The binder covered a patch of the transcriptional regulatory protein WalR where a helix bearing aromatic and aliphatic side chains lay beside a proline-containing loop and the start of another helix. Charged residues bordered this largely nonpolar surface.

Target sequence: MKKTVLVIDDSAPIRFLLEAMLGKEYAVVSAADGFSALAWLSKGNTADCIVTDLQMPNIDGWELLEHLSGSGLYQDIPVIVLSGYMEANLSELSARFNNVHAFAQKPFDPTELMSTVGRIVSRQYTTV

Starting minibinder, 63 residues: MDVIELFTPEEREKFEKLAELYLEFREQIPNADPETRKRIKSSMDYIAKILVEMIIKKLEENQ

A model of the two together, with the target as the first chain:
Amino acid sequence: MKKTVLVIDDSAPIRFLLEAMLGKEYAVVSAADGFSALAWLSKGNTADCIVTDLQMPNIDGWELLEHLSGSGLYQDIPVIVLSGYMEANLSELSARFNNVHAFAQKPFDPTELMSTVGRIVSRQYTTV
Amino acid sequence: MDVIELFTPEEREKFEKLAELYLEFREQIPNADPETRKRIKSSMDYIAKILVEMIIKKLEENQ
């Protein structure tokens, strides 16, 4: 059974690229903003990993991370952040949100991002 | 027959949006630093593979 990756980015071309990259190995669900992503989760859906942009027009990535990390239902879902901004934001995110497990720069390298997703998702197999 | 006529509306939108992204990335190369340029070229290569795969699949389906 394929693991599920929830991809959140306001750019349709980026969502299509991420779907094509990850869809060979994962069940990919994409959302155009944080509100749509939270709505999908609230219907009882689950994800094994979330890949999200920080800069989105309605609910930005910081607001989304606050909702995810503050929820007993979603706080354990590992998050990979896609960011065009560097260093200070990444350190702040890691210190603020325990569910942020990795970062990738935009524009991203597809091979490196797919490797990061694989590493994060495979950690869920380590206990047994 | 033009291969674009074989695409569904959903496939055509995906193809066109990915082609647009490829061109946008190409425009960024002259002003990008070396590390950013490597990531851009890697993404462009991946997009090109996707676009070619979509075309080949449609041509094979219409054999």

The binder's first helix lay mainly over target P13, I14, F16 and L17. Its second ran along target Q105 to P110 and reached A20, M21 and M114. All structures and changes in binding described here were computed, and none was checked by experiment. Each variant was built on, and compared with, the best design up to that point, called the reference.

The first variant was E16->D + K38->R + S42->A. Binder E16 and K38 had no lasting contact with the target, while S42 hydrogen-bonded to target D109. Predicted binding improved, and the variant became the reference. R38 formed salt bridges with target D109 and E112, A42 rested against D109, and D16 stayed free. Pairing arginine with this acidic edge may have helped, although its share could not be separated from the others.

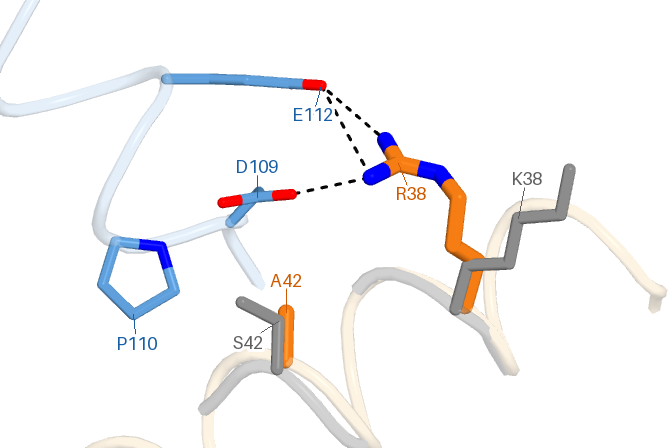
S42->A and K38->R are shown near target D109, P110 and E112, with old side chains gray, new ones orange and target residues blue. Here and below, any dashes link polar atoms that lie close in one sampled model; the text counts only contacts that most of the models share.

In L21->F + T36->S + Y46->M + I50->K, the original leucine lay against target P13, I14 and L17, and the threonine grazed P107. The tyrosine covered target M21, P110 and M114, and the isoleucine met A20. The set was predicted to be severely damaging. No reliable binding pose emerged, so crowding by phenylalanine or a charge on a nonpolar patch remained conjectures.

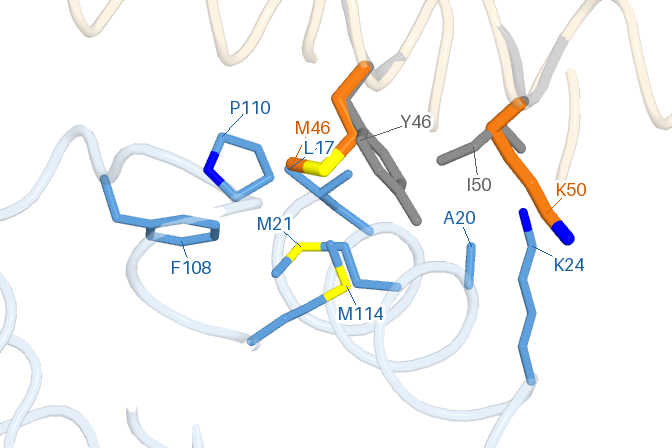
Y46->M and I50->K are overlaid on the reference pose near target A20, M21, P110 and M114.

K17->A + R39->T + K49->R + I50->L altered both helices. Binder K17 lay on target P13 and F16, K49 near the like charge of target K24, and I50 on target A20. Binder R39 stretched along target Q105, P107 and F108, hydrogen-bonding to the P107 backbone. The variant was far inferior by the score. A17 and L50 kept their partners and R49 made no stable contact, while T39 touched target F108 and D109 without the backbone bond. Threonine's short reach was a plausible cause.

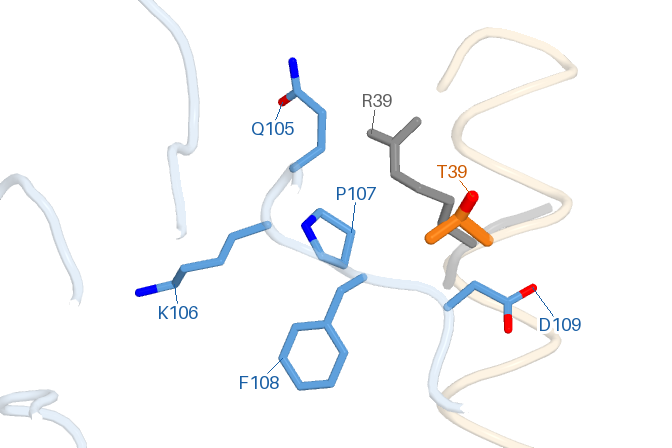
R39->T is shown beside the target loop from Q105 to D109.

K14->V + L18->M + Q28->V + Y46->F replaced two neighbours of target F16, of which the leucine also met L17. Binder Q28 skimmed target P107, and Y46 spanned target M21, P110 and M114. Predicted binding was greatly reduced. The model could not place the binder with confidence, leaving no contacts to explain the loss.

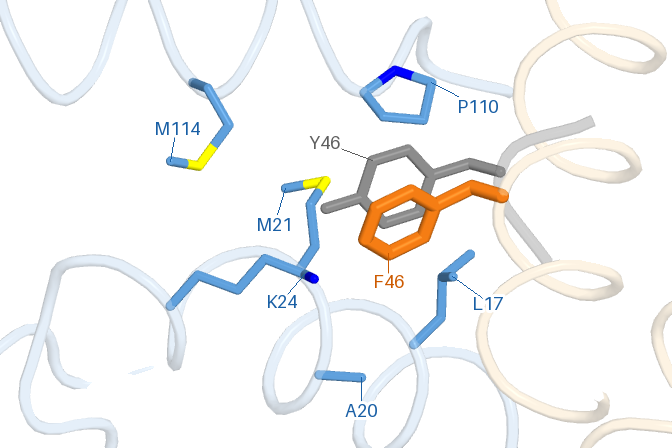
Y46->F is shown with target L17, M21, P110 and M114.

E13->Y + K14->R changed two first-helix residues that leaned on target F16. The pair was predicted to be advantageous and was carried forward. Both new side chains still met F16, and R14 added a salt bridge to target E19. Elsewhere, binder K49 no longer sat close to target K24. Better coverage of the aromatic ring or more favorable electrostatics could have contributed.

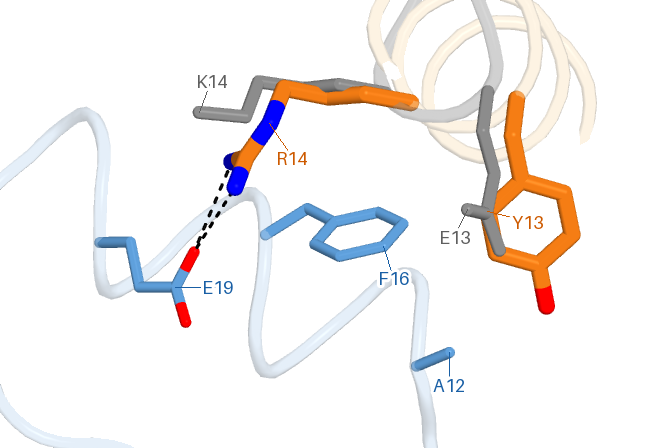
E13->Y and K14->R are shown with target A12, F16 and E19.

Y13->V + Y46->M exchanged the binder's tyrosines on target F16 and on target M21, P110 and M114, respectively. Predicted binding was essentially unchanged, and the reference stood. V13 only brushed target F16, while M46 kept target M21 and P110 but lost M114. Neither ring appeared essential, and methionine could apparently supply enough nonpolar surface at position 46.

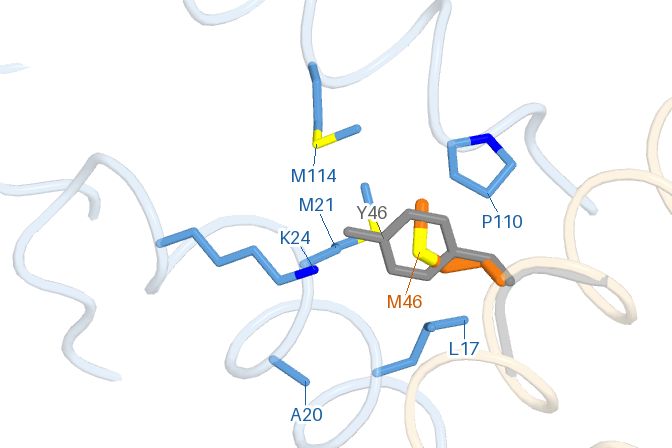
Y46->M is shown facing target M21, P110 and M114.

In L18->V + S43->L, the original leucine touched target F16 and L17, while the serine met target P110 and hydrogen-bonded to the F108 backbone. By the model, this variant was less likely to bind. V18 lost target L17 and scarcely reached F16. L43 contacted target P107, F108 and P110, and the contacts of binder R39 and A42 shifted. Valine may have left a gap, or leucine may have been too bulky so near the loop.

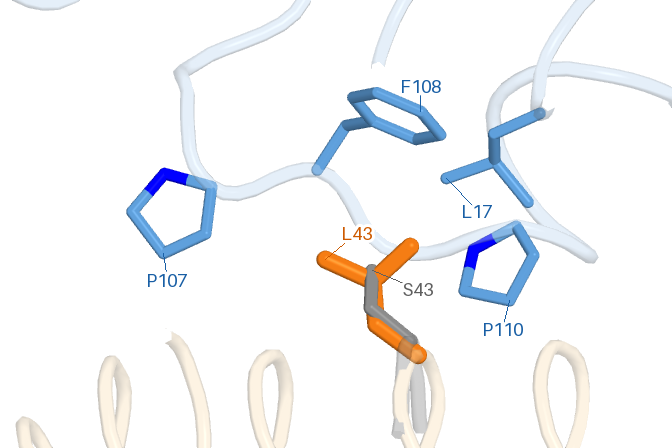
S43->L is shown among target L17, P107, F108 and P110.

F25->Y + S43->A + V52->R + I55->R changed the same serine, a phenylalanine on target P107, and two second-helix residues with no regular target partner. The variant was superior by the score and became the reference. Y25 stayed on target P107 and A43 on P110, while neither arginine engaged the target. The serine's hydrogen bond was gone, binder R39 packed less against the loop, and K49 again neared target K24, so the contacts did not explain the gain.

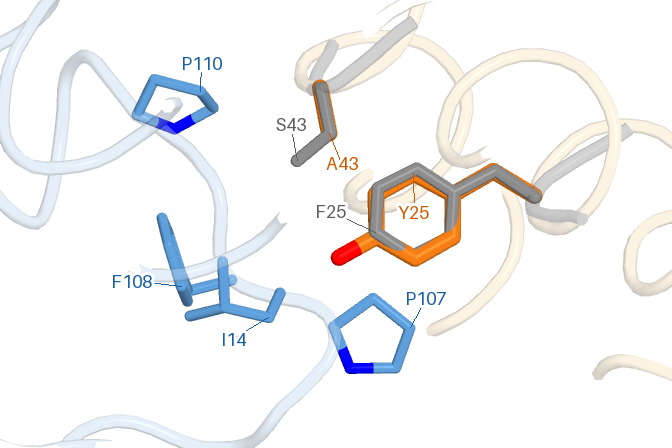
S43->A and F25->Y are shown with target I14, P107, F108 and P110.

Of the residues replaced in R14->K + L23->N + E24->S + L59->V, only the arginine consistently touched the target, at F16 and E19. The mutations were predicted to be tolerated but were not kept. K14 retained target F16 and lost the salt bridge, suggesting that this charge pair was dispensable here.

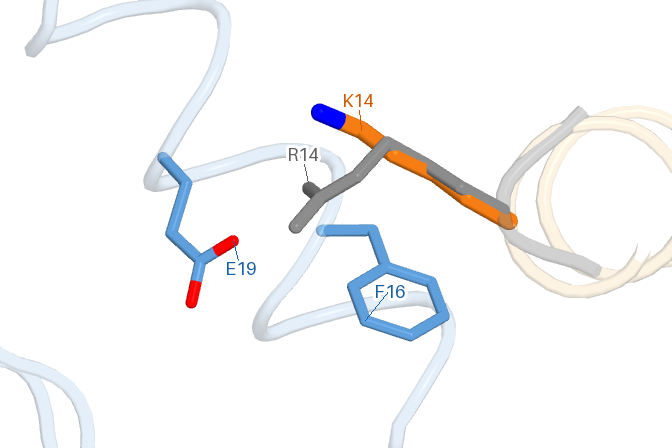
R14->K is shown beside target F16 and E19.

R14->Y + R38->Y replaced the arginine at target F16 and E19 along with the one bridging target D109 and E112. Predicted binding was reduced. Y14 lay on target F16 and hydrogen-bonded to its backbone, Y38 hardly reached target D109, and binder R39 gained a hydrogen bond to target Q105. These bonds perhaps failed to offset the loss of salt bridges at both sites.

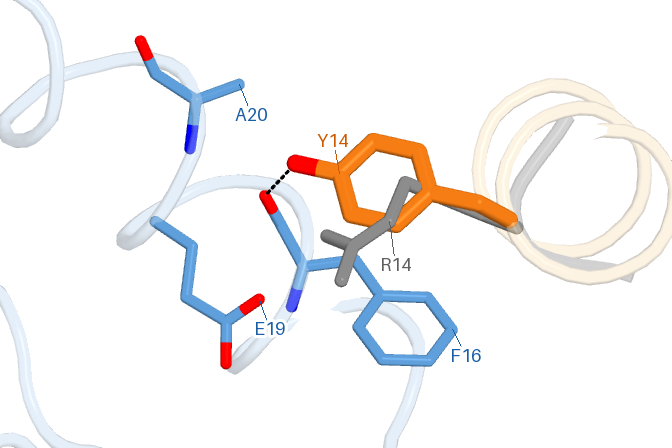
R14->Y is shown with target F16, E19 and A20.

A43->S + I50->V involved second-helix residues resting on target P110 and A20, respectively. The variant was about level with the reference by the score and was not adopted. S43 restored the bond to the target F108 backbone, binder R39 regained its loop packing, and V50 still met target A20. The extra hydrogen bond seemed to bring little, perhaps because serine had to shed water to form it.

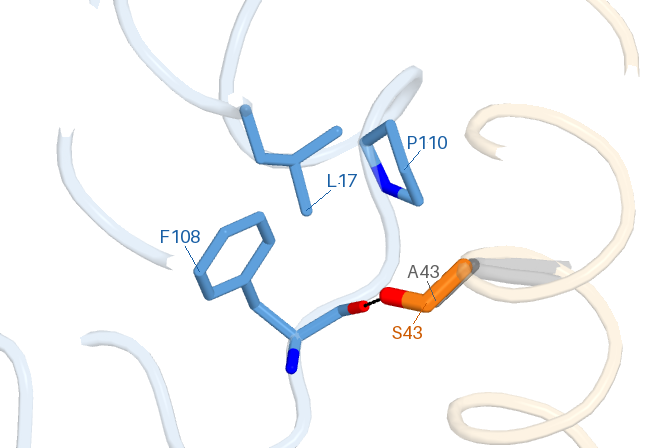
A43->S is shown near target L17, F108 and P110.

R14->K + A19->E + L23->N altered the arginine at target F16 and E19, plus two first-helix residues outside the interface. Predicted binding hardly moved, and the reference was retained. Lysine again kept target F16 without a salt bridge, and the other two residues stayed clear of the target, probably explaining their tolerance.

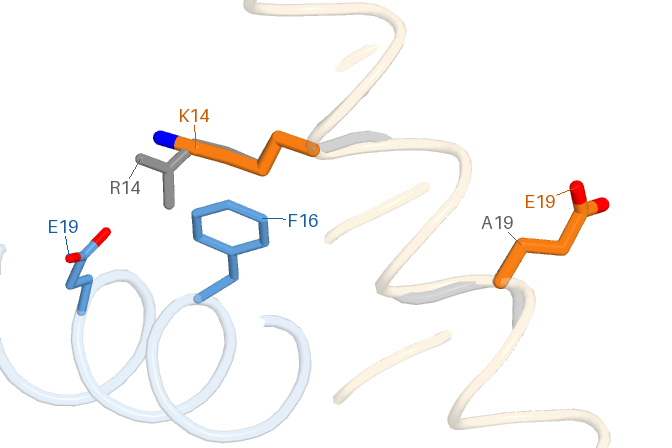
Binder R14->K and A19->E are shown with target F16 and E19.

Y13->E + L18->F + L21->K + Y46->R replaced three residues that together covered target P13, I14, F16 and L17, as well as the tyrosine over target M21, P110 and M114. The model found this variant much less likely to bind. It gave no trustworthy pose, although the cost of burying charges against nonpolar surface was a reasonable suspicion.

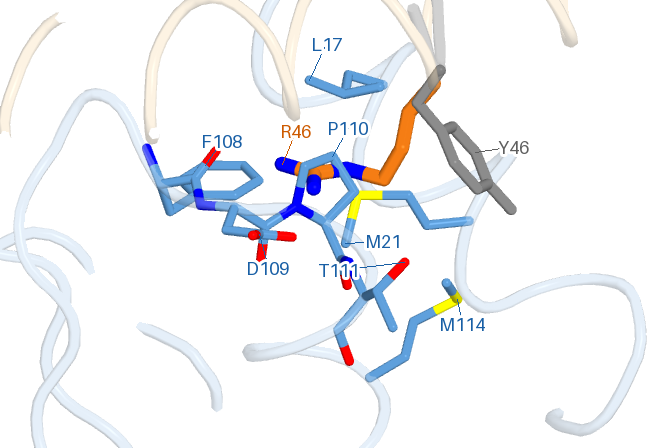
Y46->R is overlaid on the reference pose near target M21, P110 and M114.

R38->D + E53->D changed two salt-bridging residues in the second helix, the first paired with target D109 and E112 and the second with target K24. The pair was predicted to be tolerated, and the reference stayed. Neither aspartate held a target contact. These peripheral bridges apparently added little, as is common for charges exposed to water.

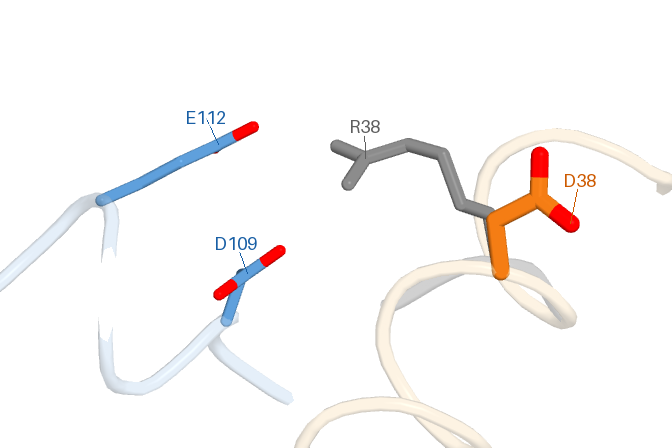
R38->D is shown with target D109 and E112.

In I40->L + D45->K, the isoleucine had rested on target P107, while the aspartate had no settled partner. Predicted binding was about the same, and neither mutation was kept. L40 still met target P107, binder T36 and R39 gained loop contacts, and K45 remained free. Either aliphatic isomer seemed to suit the proline ring.

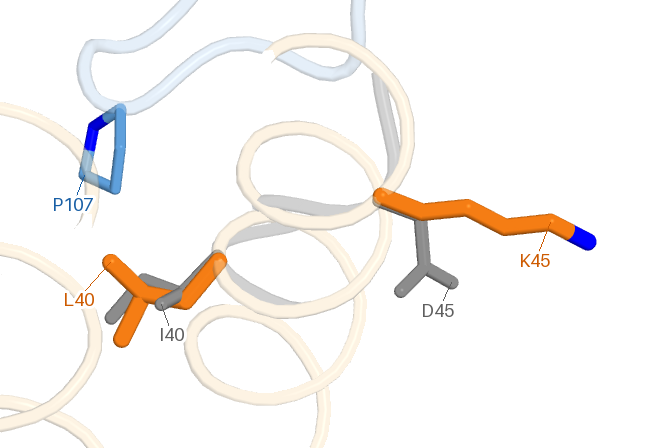
I40->L and D45->K are shown with target P107.

I50->V + R55->I shortened the side chain on target A20 and restored isoleucine at a position outside the interface. By the model, the variant was about as likely to bind as the reference, which was retained. V50 kept target A20, I55 stayed clear, and binder Y46 gained contact with target L17. A smaller nonpolar residue appeared sufficient at position 50.

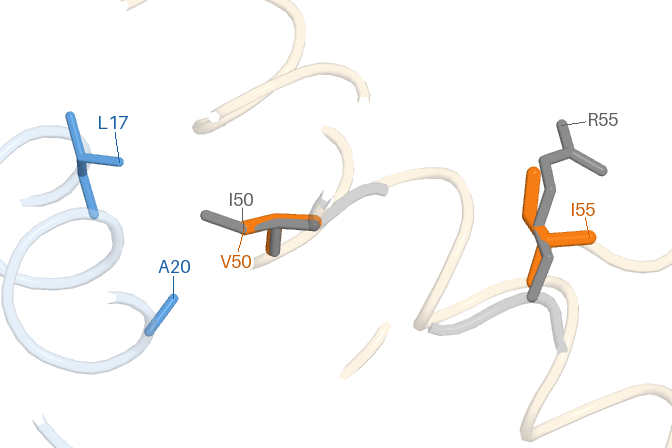
I50->V and R55->I are shown with target L17 and A20.

L18->K + L21->F replaced two first-helix leucines, one on target F16 and L17 and the other on target P13, I14 and L17. The pair was predicted to be strongly damaging. K18 kept target F16 but lost L17, whereas F21 retained the leucine's partners. A charge beside this nonpolar patch, an ill-fitting ring, or both may have been responsible.

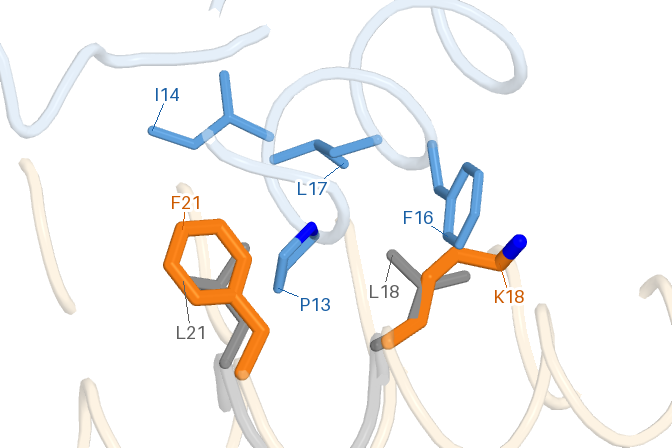
L18->K and L21->F are shown against target P13, I14, F16 and L17.

The best design overall combined E16->D + K38->R + S42->A, then E13->Y + K14->R, then F25->Y + S43->A + V52->R + I55->R. Its predicted binding was greatly improved over the start, and its interface was modelled with confidence.

Final sequence: MDVIELFTPEERYRFDKLAELYLEYREQIPNADPETRRRIKAAMDYIAKILREMRIKKLEENQ

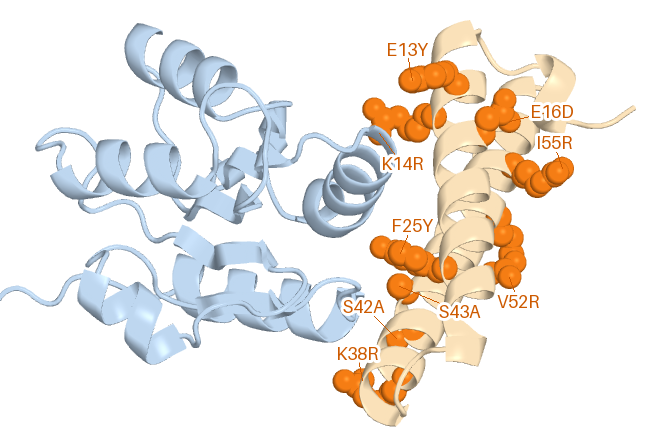
The whole final complex is shown with the target pale blue, the binder pale orange and side chains that differ from the start as orange spheres.

The predictions favored leucines at binder positions 18 and 21, over target P13, I14, F16 and L17. Every variant that replaced either fared worse, although neither was changed alone. They also favored arginine at 39, reaching the target P107 backbone, on the evidence of one combined variant. A small residue suited position 43 beside target P110. Tyrosine or methionine served at 46, isoleucine or leucine at 40, and isoleucine or valine at 50, while an aromatic residue at 25 covered target P107.

At the rim, the best-scoring design placed arginines at 14 and 38 near the target's acidic residues. Salt bridges could be given up at either site, but the variant lacking both was inferior. The predictions thus favored preserving the nonpolar fit above all, and avoiding charged or reshaped side chains at 18 and 21, a short one at 39 and a bulky one at 43.